The starting design was an 86-residue minibinder whose second and third helices lay across a face of the target, a putative ester cyclase, made mostly of β-strands. All structures and binding effects described here came from computation rather than measurement.

Target sequence: MAYDNVILARRWFEEVWNQRRSDTIDELLTDESVSVSESGTLRGKQDFKEKTHNVFLAAFPDLQINVDGTVAEGDEVVVRWSGKATHLGDGFGFPPTGRKVSFRGMTWIHFDNGKMMEGWDCWDQSGLIASLRAPEL

Starting design: MSVRELLERAERLLEELREAIEEEDIGRFLATLKEMADAIRELDRRARRGEMSEEEIEEAERLKSAQFEALRDFQELMEELERRAQ

A model of the two together, with the target as the first chain:
Amino acid sequence: MAYDNVILARRWFEEVWNQRRSDTIDELLTDESVSVSESGTLRGKQDFKEKTHNVFLAAFPDLQINVDGTVAEGDEVVVRWSGKATHLGDGFGFPPTGRKVSFRGMTWIHFDNGKMMEGWDCWDQSGLIASLRAPEL
Amino acid sequence: MSVRELLERAERLLEELREAIEEEDIGRFLATLKEMADAIRELDRRARRGEMSEEEIEEAERLKSAQFEALRDFQELMEELERRAQ
């Protein structure tokens, strides 16, 4: 079966992050899917939901992601994205600061038969979190 | 493939990722990413099974960090190419 991996990658960002849909996670990931970031590696749907999806949406209930561009070849898609949010919840283990943030990143996704089997998220997560913990000037 | 051979392969793939960026060869970069990620995953698996020395584990971690750097460099390339197209 032929899949449009760019369409699936755009669905991921829109439905998972902008629409908060955990059922899209169930549809596009498998229990063998690997999500890699500088902070570590998550395996499977439940790990992603608990340690990424729930965490960031708790901290940033108004999170909005824009897909700024894509490139694709074969089963590989790279997505450039940017995000805006307000730190309104305790998702990172410390109280919300009320600060507005913007950030950008890139995600490489390897697809197999319409499933996202491996993703590498390249963005400065630690810098964002540090900016939220820093004293205001 | 032995741990040493995997490490050497990952080093060559990293060089190829960097060359693809210098050449602005998107297709070559994307094709090489999967091969590199497969090598890193296999090294991670060998490490979890106790088949790697501390030195080899450190080498694998440096390669994983370098792949993230290559992805950041690729992000900058994509942004530059978009600017040229405007």
């Amino acid at each position: 079966m032929a899949y449009d991996n760019v369409i699936l990658a755009r669905r991921w960002f829109e439905e998972v992050w902008n629409q908060r849909r955990s059922d899209t996670i169930d549809e596009l990931l498998t229990d063998e899917s690997v999500s890699v970031s500088e902070s570590g590696t998550l395996r499977g749907k439940q790990d992603f939901k608990e340690k990424t999806h729930n965490v960031f949406l708790a901290a940033f209930p108004d999170l909005q992601i824009n897909v700024d561009g894509t490139v694709a070849e074969g089963d590989e898609v790279v997505v450039r994205w940017s995000g805006k949010a307000t730190h309104l919840g305790d998702g990172f283990g410390f109280p919300p600061t009320g600060r507005k943030v913007s950030f950008r990143g890139m995600t490489w996704i390897h697809f197999d038969n319409g499933k996202m089997m491996e993703g590498w998220d390249c963005w400065d997560q630690s810098g964002l979190i540090a900016s939220l913990r820093a004293p205001e000037l | 493939m032995s741990v040493r051979e995997l490490l050497e392969r990952a080093e060559r793939l990293l060089e190829e990722l960097r060359e693809a960026i210098e050449e602005e060869d998107i297709g070559r970069f994307l094709a090489t990413l999967k091969e590199m990620a497969d090598a890193i995953r296999e090294l991670d698996r060998r490490a979890r099974r106790g088949e790697m020395s501390e030195e080899e584990i450190e080498e694998a971690e440096r390669l994983k960090s370098a792949q993230f750097e290559a992805l950041r460099d690729f992000q900058e390339l994509m942004e530059e190419l978009e600017r040229r197209a405007q």

Helix 2 ran from target V71 past W108 to E118, while helix 3 covered target W120, C122 and M106 and reached R80. Each trial edited the incumbent, the best design up to that point.

## Trial 1

K34F replaced a helix 2 lysine lying against target W108 and H110, and F68V a helix 3 ring spanning target V36, S37, E38, W120 and C122. The variant came out far behind in the prediction. It had no reliable binding pose, perhaps because valine was too short to cover that broad patch.

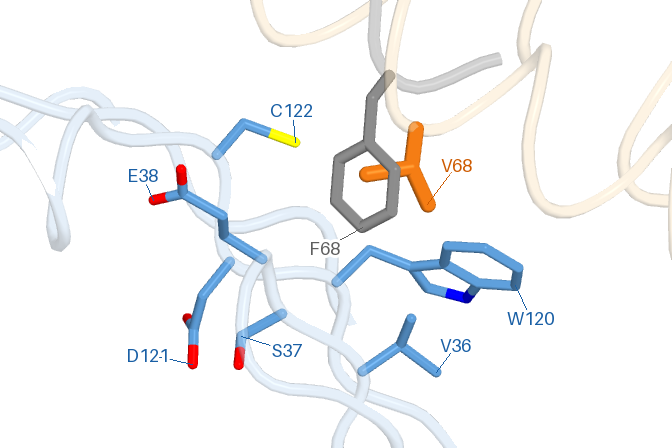
F68V near target V36, E38, W120 and C122, with the old side chain gray, the new one orange and target residues blue. Throughout, dashed lines are the polar contacts of just the one model drawn; the discussion ignores those that don't recur across predictions.

## Trial 2

T32I altered a helix 2 residue without persistent target contact. K64E reversed the charge of a helix 3 residue that hydrogen-bonded to target T41 and touched W120. The pair was superior by the score and became the incumbent. Binder I32 made no lasting contact either, and E64 kept W120 but lost the hydrogen bond, leaving the gain unexplained by contacts.

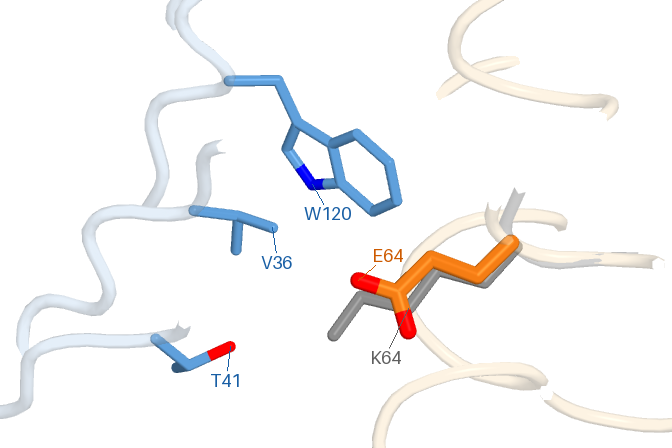
K64E beside target V36, T41 and W120.

## Trial 3

L33V and K34T shortened neighbors that both rested on target W108, the lysine also reaching H110. By the score, the result was far inferior. No convincing complex emerged; short, β-branched side chains may have covered the tryptophan poorly and weakened the helix.

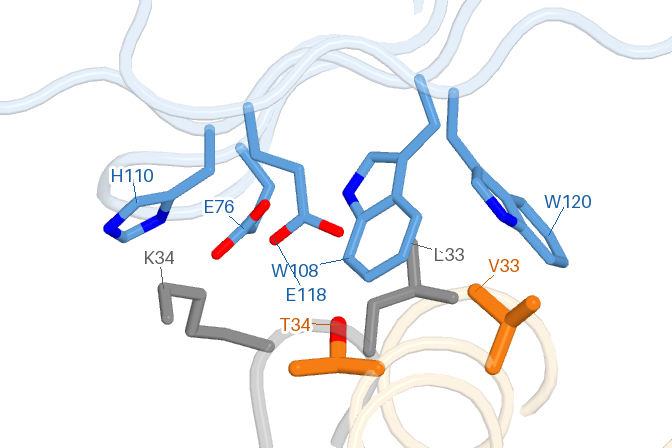
L33V and K34T near target W108, H110 and E118.

## Trial 4

L33A trimmed the leucine on target W108, while D44Q neutralized a helix 2 aspartate that only grazed target R43. The prediction put this variant far behind. Its placement was uncertain, and as in trial 3, lost nonpolar cover on target W108 was a plausible cause.

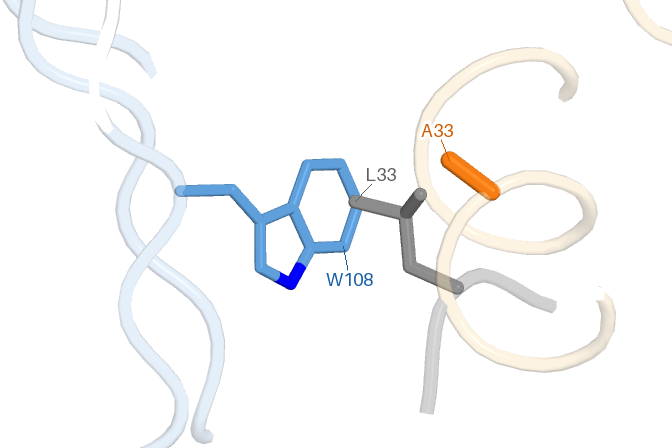
L33A facing target W108.

## Trial 5

L30N put an amide where a helix 2 leucine met target A72 and E73, and E64L removed the charge beside target W120. Together they fell far behind the incumbent. No dependable pose was found. Asparagine may have been too polar for a packing position, though neither edit was tested alone.

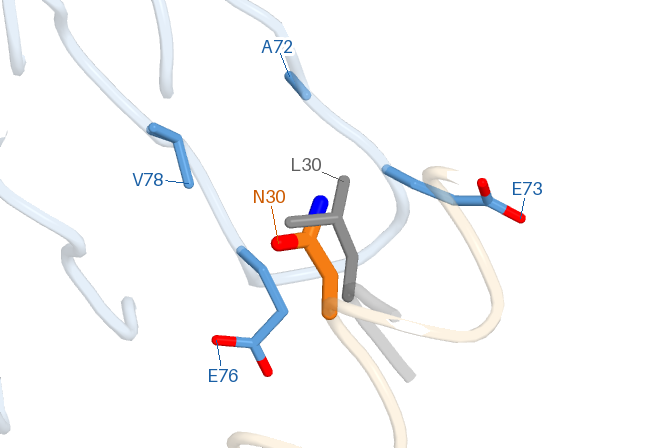
L30N near target A72, E73 and V78, with the variant overlaid on the earlier pose.

## Trial 6

R41K changed the helix 2 arginine that touched target V34 and formed a salt bridge with E118. F74W enlarged the helix 3 ring set against target V71, V78 and M106. This design proved far inferior by the score and could not be placed confidently. Lysine might have bridged less well, or tryptophan might have crowded the nonpolar patch.

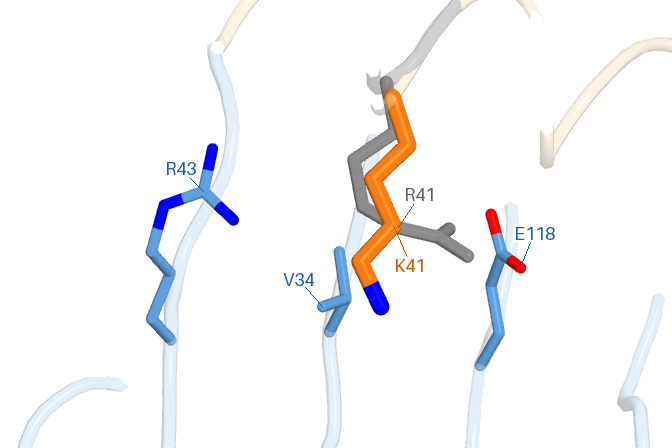
R41K near target V34, R43 and E118, with the variant overlaid on the earlier pose.

## Trial 7

A37I added bulk where a helix 2 alanine sat against target W108 and W120, and E64T shortened another neighbor of W120. The variant trailed by a wide margin in the prediction. It lacked a clear binding mode, possibly because isoleucine held the helix away from the tryptophans.

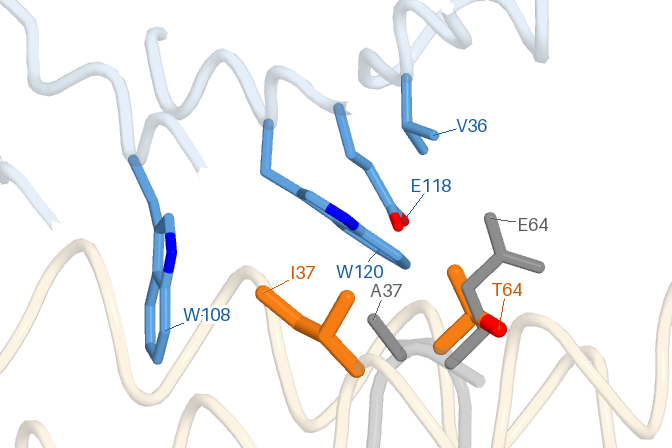
A37I and E64T around target W108 and W120.

## Trial 8

Two helix 3 positions changed: L71E, where leucine contacted target M106, W120 and C122, and E82L, where glutamate paired with target R80. The score rated the combination far inferior. No trustworthy pose remained. Burying a carboxylate among nonpolar groups and giving up a salt bridge could each have been costly.

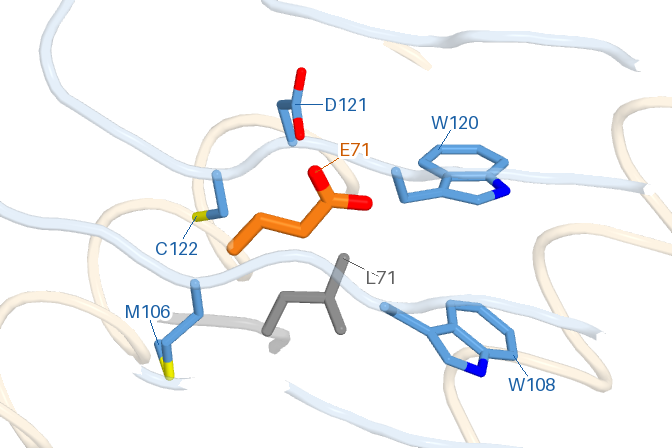
L71E among target M106, W120 and C122.

## Trial 9

L71V shortened the same leucine, and R72Q neutralized the adjacent arginine, which touched target C122 and formed a salt bridge with target E38. The design came out far behind, with its position unresolved. Valine may have underfilled the site, and glutamine could not supply the ion pair.

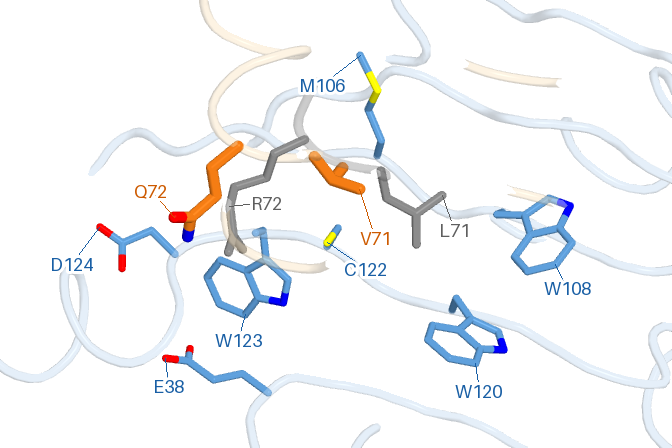
L71V and R72Q near target E38, M106, W120 and C122.

## Trial 10

F68L swapped the ring over target V36, W120 and their neighbors for an aliphatic group. Q75K added charge to a helix 3 position on target G105 and M106. The outcome was far inferior by the score, and no pose was credible. Leucine lacked the ring's flat surface, and lysine may have been repelled by nearby target R80.

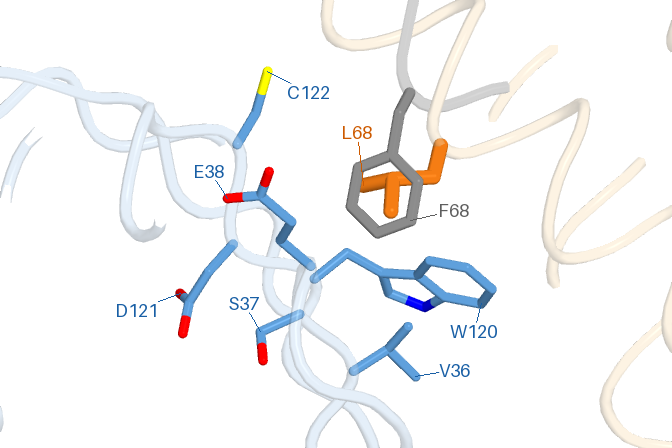
F68L beside target V36, E38, W120 and C122.

## Trial 11

A37V enlarged the alanine against target W108 and W120, and F68L again replaced the ring on W120. In the prediction, the pair finished far behind. The binder found no assured placement, consistent with crowding at its position 37, underfilling at 68, or both.

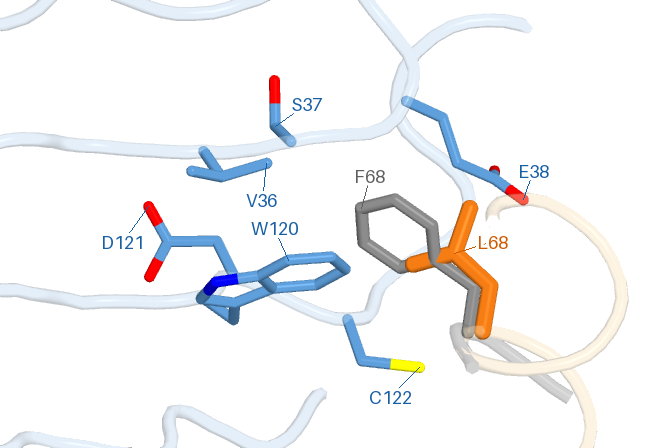
F68L near target V36, W120 and C122, with the variant overlaid on the earlier pose.

## Trial 12

Q75M replaced the glutamine on target G105 and M106, and M78L the helix 3 methionine on target V71. This variant came out ahead and was carried forward. Both new residues kept those contacts and also reached target R80, while binder L30 regained target V78. Nonpolar packing along the arginine's hydrocarbon stem probably helped, although the two edits could not be credited separately.

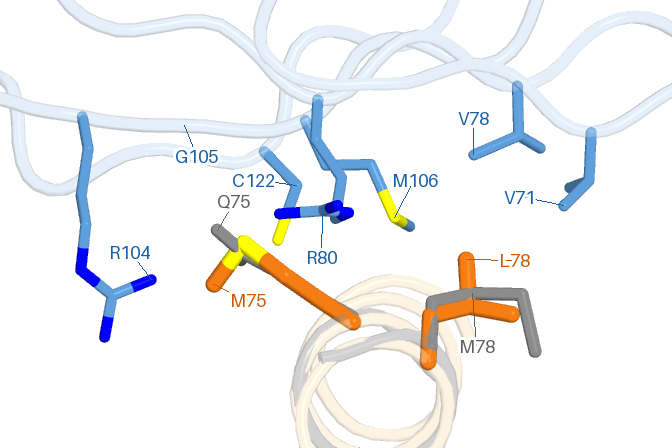
Q75M and M78L near target V71, R80, G105 and M106.

## Trial 13

K34F removed the lysine on target W108 and H110, and F68M put a flexible chain in place of the ring on target V36, S37 and W120. By the score, this was far inferior to the new incumbent. The pose was unreliable, suggesting that methionine could not stand in for the ring, although K34F, shared with trial 1, might have been responsible.

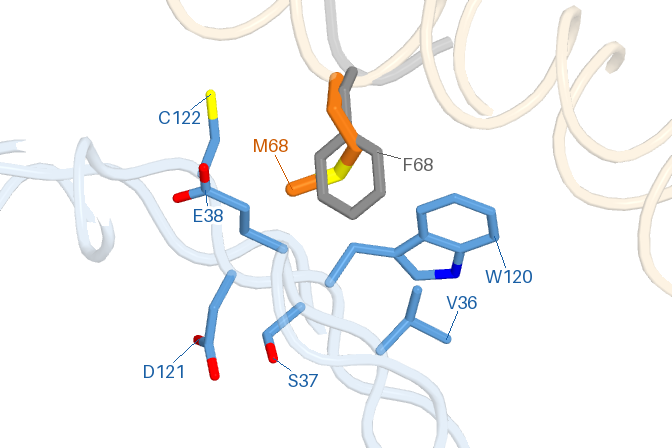
F68M near target V36, S37 and W120.

## Trial 14

D44Q replaced an aspartate now salt-bridged to target R43, and F68L the ring on target V36, S37 and W120. The variant landed far behind in the prediction. Binder Q44 merely brushed target T41, L68 retained only target W120, and binder K34 picked up target E76. The lost ion pair and narrower packing likely outweighed that addition.

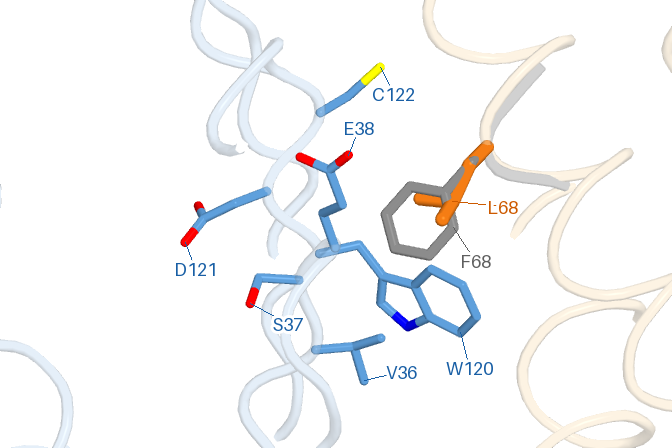
F68L beside target V36, S37 and W120.

## Trial 15

L30V shortened the leucine on target V71, A72, E73 and V78, while Q67F made a helix 3 neighbor of target W120 aromatic. The design was far superior by the score and became the incumbent.

Binder V30 met target E73, E76 and V78, and F67 lay on W120. Binder K34 gained a salt bridge to target E118, and binder R41 touched target V34 but neared the like-charged R43. Binder E64 and L71 left target W120, and F68 left target V36. Aromatic packing and a small reseating of the helices could explain the gain, but neither edit was isolated.

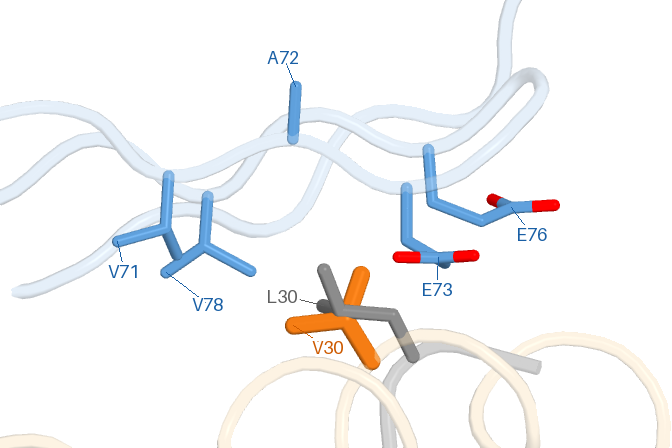
L30V near target V71, E73, E76 and V78.

## Trial 16

D38E lengthened a helix 2 aspartate close to the like-charged target E118, and F67Y added a hydroxyl to the ring on target W120. The prediction left this pair far behind. Binder Y67 still touched W120, the new glutamate had no stable contact, and binder K34 lost its bridge to target E118. That loss, or partial burial of the hydroxyl, may have been the cause.

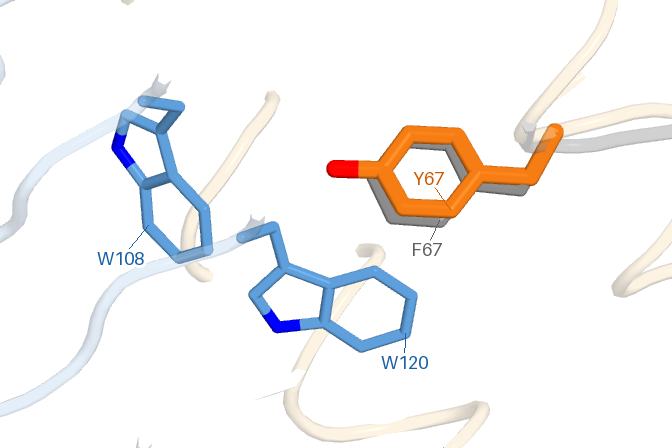
F67Y next to target W108 and W120.

## Trial 17

R41V removed the arginine that touched target V34, lay near R43 and paired with E118. L71V shortened the leucine on target M106 and C122. The variant was inferior by a large margin. Binder V41 only skimmed target V36, E118 and W120, whereas the valine at 71 kept the leucine's partners. Binder F68 gained target C122 and binder E79 bridged to target R80, but these apparently did not offset losing the arginine or shrinking the leucine.

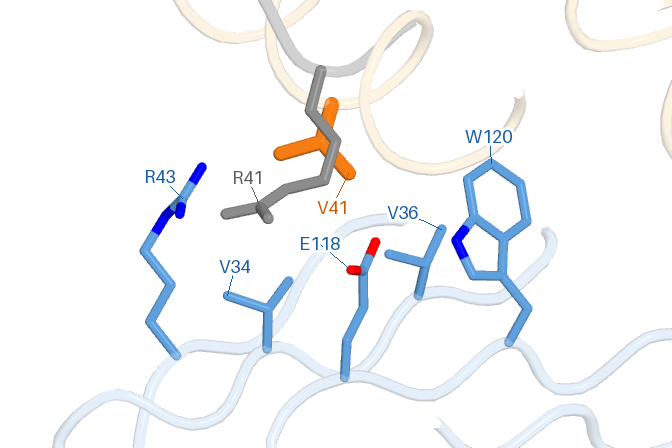
R41V near target V34, R43, E118 and W120.

## Final design and target preferences

The best design was that of trial 15, carrying L30V, T32I, K64E, Q67F, Q75M and M78L. It came out far ahead of the start, with a confidently predicted interface.

Final design: MSVRELLERAERLLEELREAIEEEDIGRFVAILKEMADAIRELDRRARRGEMSEEEIEEAERLESAFFEALRDFMELLEELERRAQ

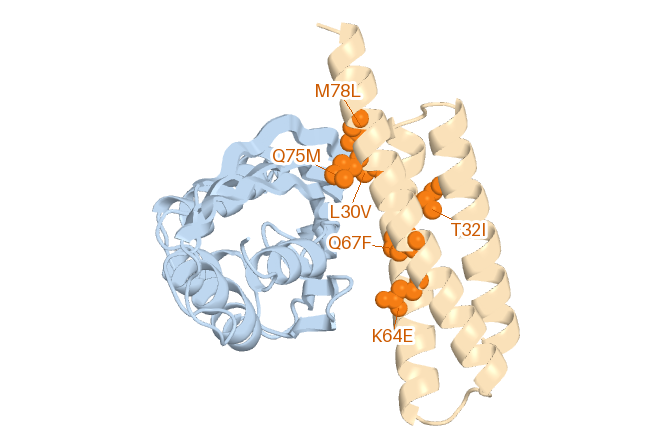
The final complex, with the target pale blue, the binder pale orange and side chains changed from the start as orange spheres.

Because edits came in pairs, preferences at single positions remained inferences. The predictions favored a closely fitted nonpolar center: binder L33 on target W108, a small A37 against W108 and W120, phenylalanines at binder 67 and 68 on W120, and binder L71 on target M106 and C122. Further along, they favored binder V30, F74, M75 and L78 over target V71, V78, M106 and the stem of R80.

Around that center, the favored design held complementary charges, with binder K34 and R41 pairing with target E118, binder R72 with target E38, and binder E79 and E82 with target R104 and R80. The predictions argued against shrinking binder 33, 68 or 71, enlarging 37 or 74, placing polar groups at 30, 67 or 71, and giving up the rim's salt bridges.